Side-chain edits in a minibinder against an RpiB/LacA/LacB family isomerase

The site on this bacterial RpiB/LacA/LacB family sugar-phosphate isomerase posed a problem of mixed chemistry. Its helix, strands and loops set nonpolar side chains beside lysines, amides and hydroxyls, so a binder had to cover greasy surface while compensating any polar groups it cut off from water.

Target sequence: MKQNIYIASDHAGFNLKKRAIEFININFPNFNLIDLGCDTNDDSCDYPDFAYKLAKLLAPNTASLGILICGTGIGISIAANRFNWIRAALCYTKEAAVLAKEHNDANVLVLGSRMLAEQNHLDIIQAFITSNFSGDKRHQQRITKLSKLGGINDLYCE

Starting binder, a helical protein of 89 residues: SEERRALLAKYKALKAQAEALRAQAEAISASGDTSRRARRRRKRLLKQALDIMADANFEMGMLGIESDEEREVFEELEQGAVEVHQALQ

The predicted pose of the binder on its target:
Amino acid sequence: MKQNIYIASDHAGFNLKKRAIEFININFPNFNLIDLGCDTNDDSCDYPDFAYKLAKLLAPNTASLGILICGTGIGISIAANRFNWIRAALCYTKEAAVLAKEHNDANVLVLGSRMLAEQNHLDIIQAFITSNFSGDKRHQQRITKLSKLGGINDLYCE
Amino acid sequence: SEERRALLAKYKALKAQAEALRAQAEAISASGDTSRRARRRRKRLLKQALDIMADANFEMGMLGIESDEEREVFEELEQGAVEVHQALQ
């Protein structure tokens, strides 16, 4: 079964989202790419709605990935990380995307469309899709703690 | 545990409910009825199925997955939700 990649943006990320879809379909045709909107570049698109749409579909503990885009990436990253099964990494460099996967098992990449040239974003997307979690026990322990934060049991879990 | 078995049974039942709604939507397509009323009913059934599957995924995200059997149910729910989302476009 193909792995799913969910992609969504607000209006500021719309153009980059469309370019990212084209890039992924050409270079990673083995993935099932699902565009969750926004469908326009006008001001009616609120980034929390699209982070929420992605969170409702991306099942916990699967190989599915997400890509979320807004102007800076900051707001949509904050929104996505409200959900404890989402590990969203805002990446302005290729190296950040590699490390987010290798160290943090990030399952959602976040991009700020206004912060970088388009090719830099495409390079970051490629690094994110092709990098894998290291399996390091120290990193796994911290990921387990992350999955328990933000719920009704916001407890210390060493 | 008994609680985890009850949750698993709940999610299997929700999966079956969503599949029944999808089957009803497919029956409309198979009937050949192209009326506006039939198209609206088919769309409503698919939206209901999507809501069930997406809400189940969201709830499990909040509760966590603890077994391979639970993971398999939620992978199926995720795939079903994707299929319905694409059918609604």

All structures and effects on binding described here were computed, and none was tested by experiment.

1. The first variant put serine in place of Ala27, a residue in the binder's first helix with no lasting target contact. It ranked about level with the starting design, which remained the running best. Serine made no steady contact either, which probably explained the indifference.

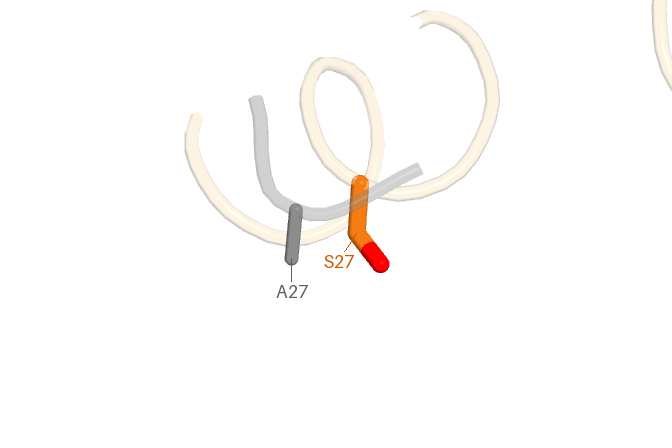
Serine in place of Ala27, with the old side chain gray and the new one orange; target residues, blue in close-ups, were too distant to be drawn. These views use one predicted model apiece and draw its polar contacts as dashes; the description keeps to bonds found in a majority of the models.

2. Leucine went in place of Glu78 in the third helix, where glutamate hydrogen-bonded to the target's Tyr6 and Ser64 and lay against Tyr6 and Ala59. The variant ranked worse. It could not be placed reliably on the target, perhaps because a hydrocarbon side chain could not accept hydrogen bonds from those hydroxyls.

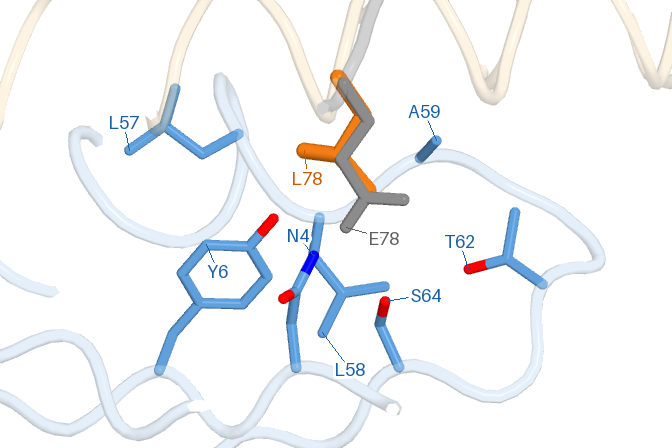
Leucine in place of Glu78, laid onto the earlier pose near target Tyr6, Ala59 and Ser64.

3. Lysine was tried in place of Asn57, a second-helix residue that only grazed target Lys56, Leu57, Ala59 and Pro60. The edit was expected to hurt. No dependable binding arrangement emerged, though a longer, positively charged side chain may have been unwelcome near the target's Lys56.

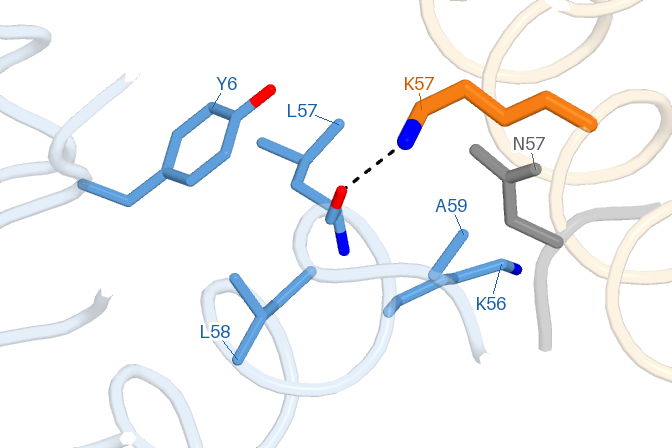
Lysine in place of Asn57, with target Lys56, Leu57 and Ala59.

4. This variant combined glutamate in place of Ala16, which had no regular target partner, with alanine in place of Phe58, which rested against target Tyr52, Lys56, Phe83 and Trp85. The ranking hardly moved, and neither edit was kept. Glu16 found no partner, while Ala58 retained only target Trp85. The ring may have contributed less in this pose than its contacts suggested, although the edits were not separated.

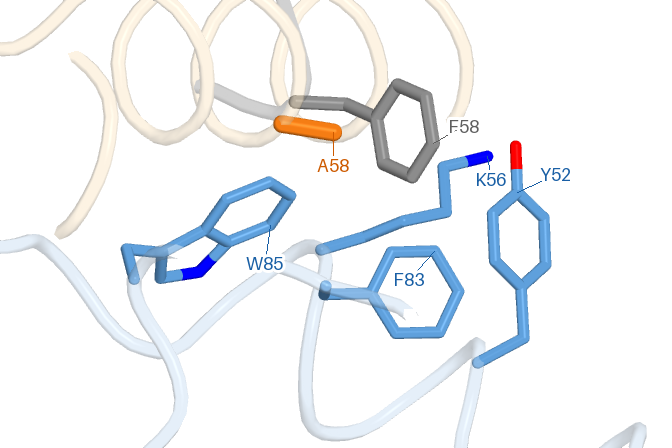
Alanine in place of Phe58, with target Tyr52, Lys56, Phe83 and Trp85.

5. Phenylalanine went in place of Leu50, a second-helix residue that just reached target Leu57. The modelled interface improved greatly, and this variant became the running best. The ring packed against target Lys56 and Leu57, probably covering the leucine and the lysine's hydrocarbon stem more fully. The binder also shifted: its Asp51 gained a salt bridge to target Lys56, its Gly61 gained a backbone hydrogen bond to target Asn61, and its Phe58 left target Tyr52, Lys56 and Phe83 for Pro60. Some of the benefit may have come from this reseating.

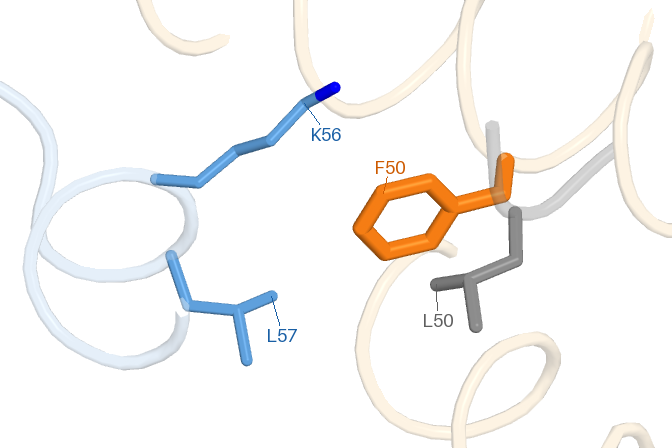
Phenylalanine in place of Leu50, with target Lys56 and Leu57.

6. Methionine was put in place of Asn57, which now brushed target Leu57 and Ala59. The edit was predicted to destabilize the complex. Methionine packed against target Leu57, and binder His85 met target Lys53, but the binder lost the Asp51 salt bridge, the Phe74 contact with target Asn61 and a Glu78 hydrogen bond to target Thr62. The added packing apparently did not repay those losses.

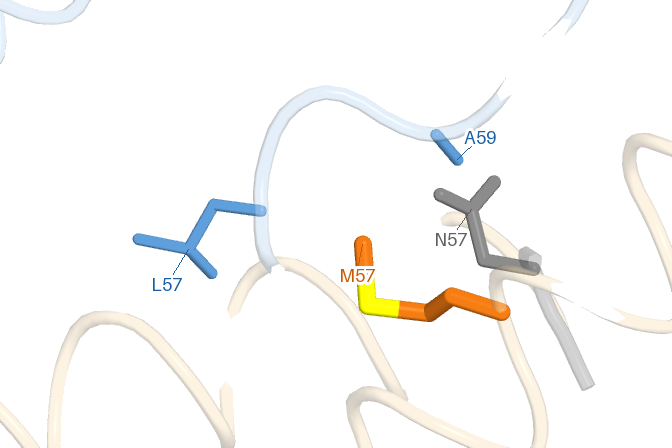
Methionine in place of Asn57, with target Leu57 and Ala59.

7. Tryptophan was tried in place of Glu75, which leaned on target Met1 from the third helix. The variant ranked better and became the running best, carrying both Phe50 and Trp75. The indole lay along target Lys2, Gln3 and Asn4. Even polar residues offer backbone and methylene surface, which a broad, flat ring was probably well suited to cover.

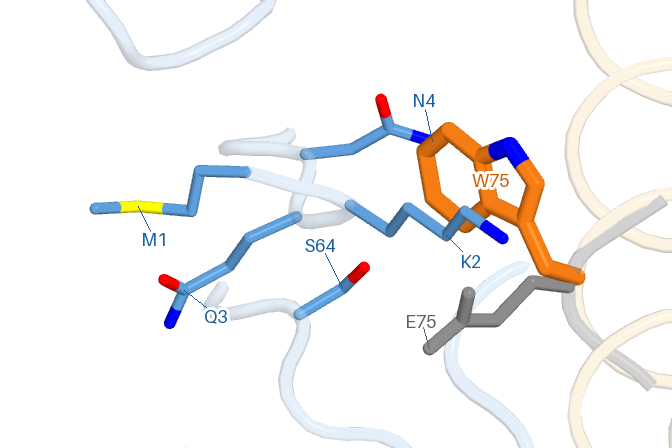
Tryptophan in place of Glu75, with target Met1, Lys2, Gln3 and Asn4.

8. Isoleucine in place of Ala54, which skimmed target Lys56, came with aspartate in place of Trp75, which covered target Lys2 through Asn4. The modelled interface deteriorated. Ile54 packed against target Lys56 and Leu57, whereas Asp75 scarcely reached target Met1. Loss of the indole was a plausible cause, but this pairing alone could not assign blame.

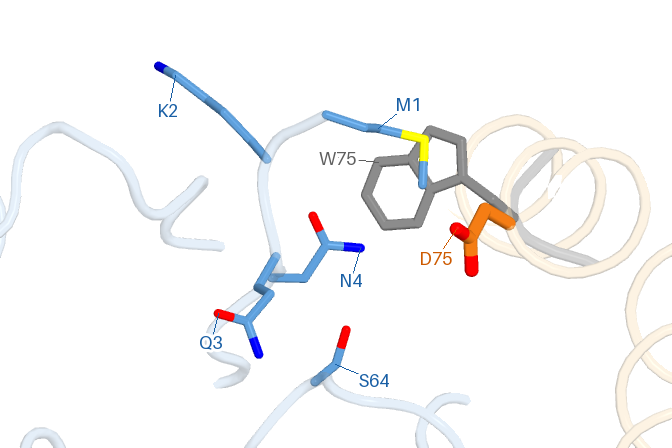
Aspartate in place of Trp75, with target Met1, Lys2, Gln3 and Asn4.

9. Glutamate went in place of Phe50, which sat against target Lys56 and Leu57, together with aspartate in place of Trp75, the partner of target Lys2 through Asn4. The pair was predicted to destabilize the complex severely. Glu50 held no steady contact, and Asp75 only grazed target Met1. Exchanging rings for strongly hydrated carboxylates likely stripped packing from separate parts of the site at once.

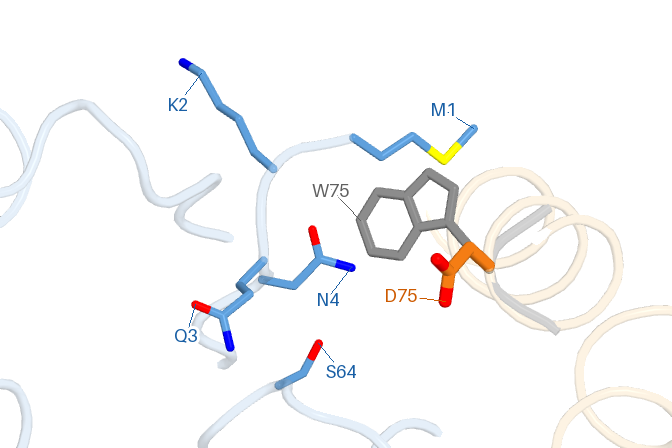
Aspartate in place of Trp75, beside target Met1 through Asn4 and Ser64.

10. Methionine was placed in the second helix in place of Gly61, which made a backbone hydrogen bond to target Asn61. This edit was expected to hurt. Methionine reached target Lys56, Leu58, Ala59, Pro60 and Trp85, and the binder moved, gaining contacts with target Lys53 and Lys56, including a salt bridge from binder Asp55. However, binder Phe58 and Met62 came off target Pro60, and Phe74 came off target Thr62. The new bulk seemed to displace its neighbours from that loop.

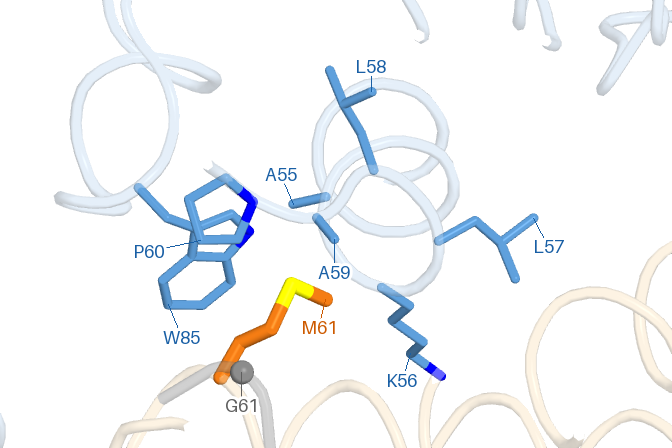
Methionine in place of Gly61, with the old binder laid onto the new pose near target Lys56, Pro60 and Trp85.

11. Tryptophan went in place of Gly61, the same backbone partner of target Asn61. The variant ranked far worse. No trustworthy pose was found, so contacts could not explain the result. Together with the methionine variant, it suggested that this close approach to the target left little room for a large side chain.

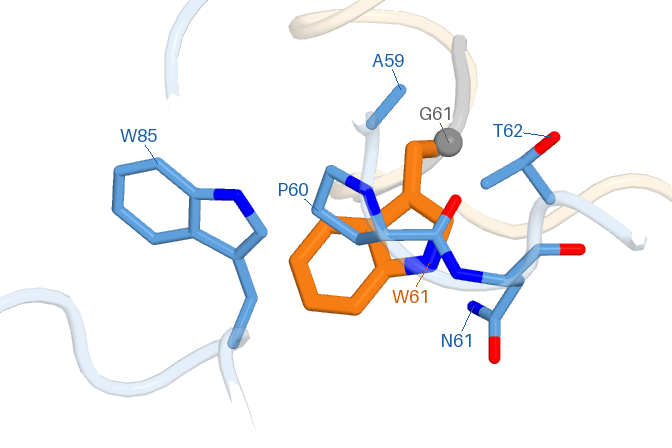
Tryptophan in place of Gly61, laid onto the earlier pose near target Pro60, Asn61 and Trp85.

12. Proline in place of Glu78 was paired with serine in place of Ala81. In the running best, the glutamate hydrogen-bonded to target Asn4, Tyr6, Thr62 and Ser64, while the alanine lightly touched target Leu57. These edits were expected to hurt badly. The binder's placement became uncertain. Proline could not reproduce the carboxylate's bonds and may also have distorted the helix, though a cost from serine could not be excluded.

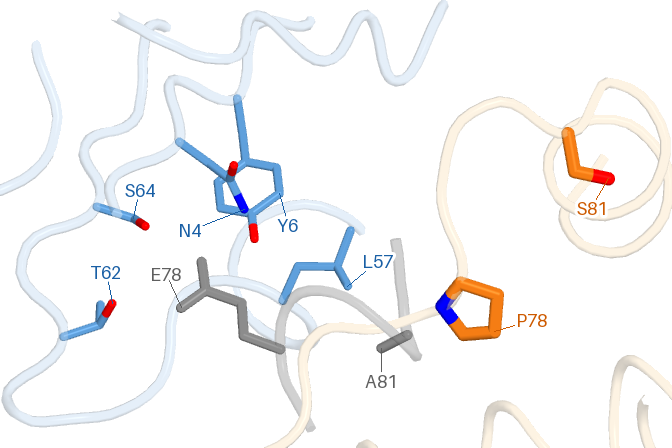
Proline in place of Glu78 and serine in place of Ala81, laid onto the earlier pose near target Asn4, Tyr6, Leu57, Thr62 and Ser64.

13. Aspartate was tried alone in place of Trp75, whose ring lay over target Lys2, Gln3 and Asn4. The modelled interface deteriorated. Aspartate touched only target Met1, as the original glutamate had, supporting the idea that this position benefited from a broad ring. By comparison, Ile54 had offered no evident rescue in variant 8, and Glu50 had probably deepened the loss in variant 9.

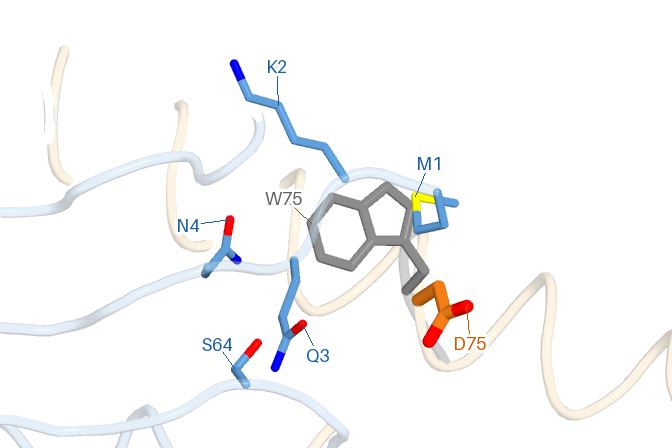
Aspartate in place of Trp75, with target Met1 through Asn4.

14. Glutamine went in place of Phe74, a third-helix residue nestled against target Ala59, Asn61 and Thr62. This variant ranked worse than the running best. Glutamine kept only a glancing contact with target Thr62, and binder Glu78 lost its hydrogen bond to that residue. The phenyl ring likely both covered the loop and helped position the neighbouring polar contacts.

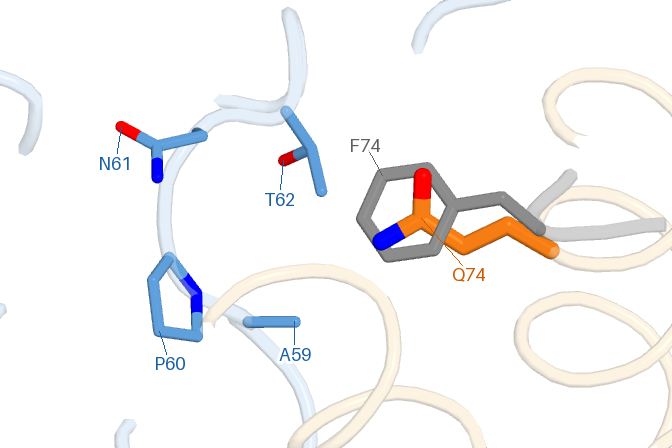
Glutamine in place of Phe74, with target Ala59, Pro60, Asn61 and Thr62.

15. Leucine in place of Phe50, which packed against target Lys56 and Leu57, accompanied lysine in place of Asn57, which skirted target Leu57 and Ala59. A large destabilization of the complex was predicted. There was no reliable pose to inspect. Both edits probably contributed, since one undid the gain of variant 5 and the other had ranked worse alone in variant 3.

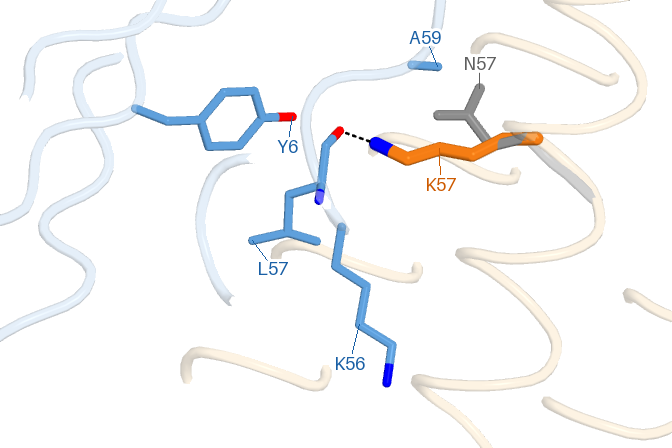
Lysine in place of Asn57, with target Tyr6, Lys56, Leu57 and Ala59.

16. Phenylalanine went in place of Asn57, at the fringe of target Leu57 and Ala59, along with aspartate in place of Trp75, which covered target Lys2 through Asn4. The modelled interface deteriorated sharply. Phe57 packed against target Leu57 and Ala59, but Asp75 had no lasting partner. Contacts appeared elsewhere with target Lys53, Lys56 and the Asp35 backbone, while binder Phe74 and Glu78 both lost target Thr62. The drop exceeded that for Asp75 alone, suggesting that phenylalanine, like methionine at this position, disturbed the third helix's fit.

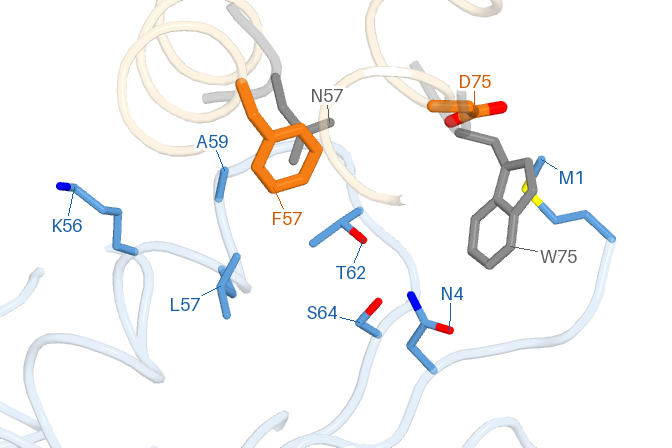
Phenylalanine in place of Asn57 and aspartate in place of Trp75, with target Met1, Asn4, Leu57, Ala59 and Thr62.

17. Valine in place of Ala54, which faintly touched target Lys56, was combined with arginine in place of Met62, which rested on target Pro60. The pair was predicted to stabilize the complex and was carried into the running best. Val54 packed against target Lys56 and Leu155, Arg62 hydrogen-bonded to the backbone of target Asn153, and binder Phe58 also gained Leu155. Engaging the target's C-terminal loop with a compact hydrophobic group and a long hydrogen-bond donor probably accounted for the gain, but neither edit could be credited alone.

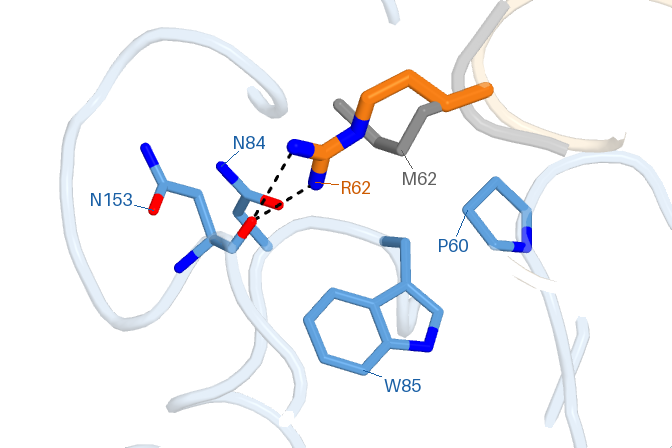
Arginine in place of Met62, with target Pro60, Asn84, Trp85 and Asn153.

18. Tyrosine was put in place of Val82, which sat against Tyr6 and Ile34 on the target's strands. The variant ranked far worse. The new ring kept Ile34 but lost Tyr6, and binder Val54 parted from target Leu155. Tyrosine was likely too large for the space that valine had filled.

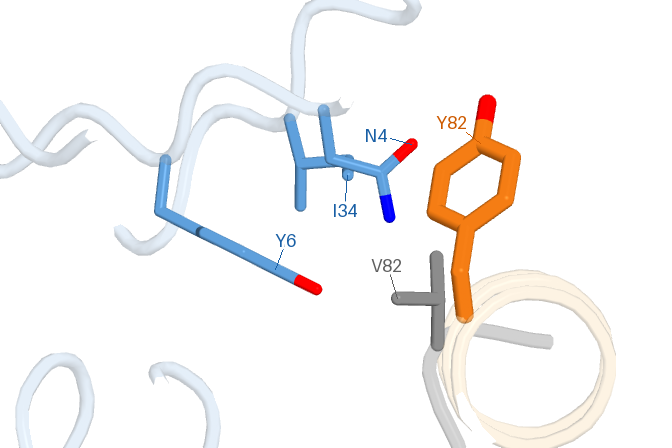
Tyrosine in place of Val82, with target Asn4, Tyr6 and Ile34.

The best design overall was variant 17, which ranked far better than the start and had a confidently predicted interface. It carried phenylalanine in place of Leu50, valine in place of Ala54, arginine in place of Met62 and tryptophan in place of Glu75.

Final binder sequence: SEERRALLAKYKALKAQAEALRAQAEAISASGDTSRRARRRRKRLLKQAFDIMVDANFEMGRLGIESDEEREVFWELEQGAVEVHQALQ

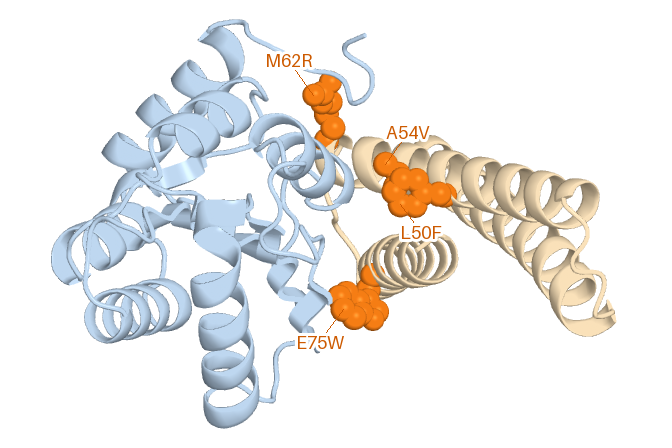
The whole final complex, with the target pale blue, the binder pale orange and the side chains that differed from the start as orange spheres.

For this target, the predictions favored aromatic side chains at binder position 50, against target Leu57; at 74, against the loop from Ala59 to Thr62; and at 75, along Lys2 to Asn4. They favored glutamate at 78 for hydrogen bonds to target Asn4, Tyr6, Thr62 and Ser64, and a compact valine at 82 against target Tyr6 and Ile34. Binder Val54 and Arg62 were favored as a pair that reached the C-terminal loop. Weaker binding was predicted with bulky replacements for binder Asn57, Gly61 or Val82, with small or polar groups replacing the rings at 50, 74 and 75, and with loss of the carboxylate at 78. Extra local packing was generally not favored when it came at the expense of contacts with the target's loop around Pro60 and Thr62.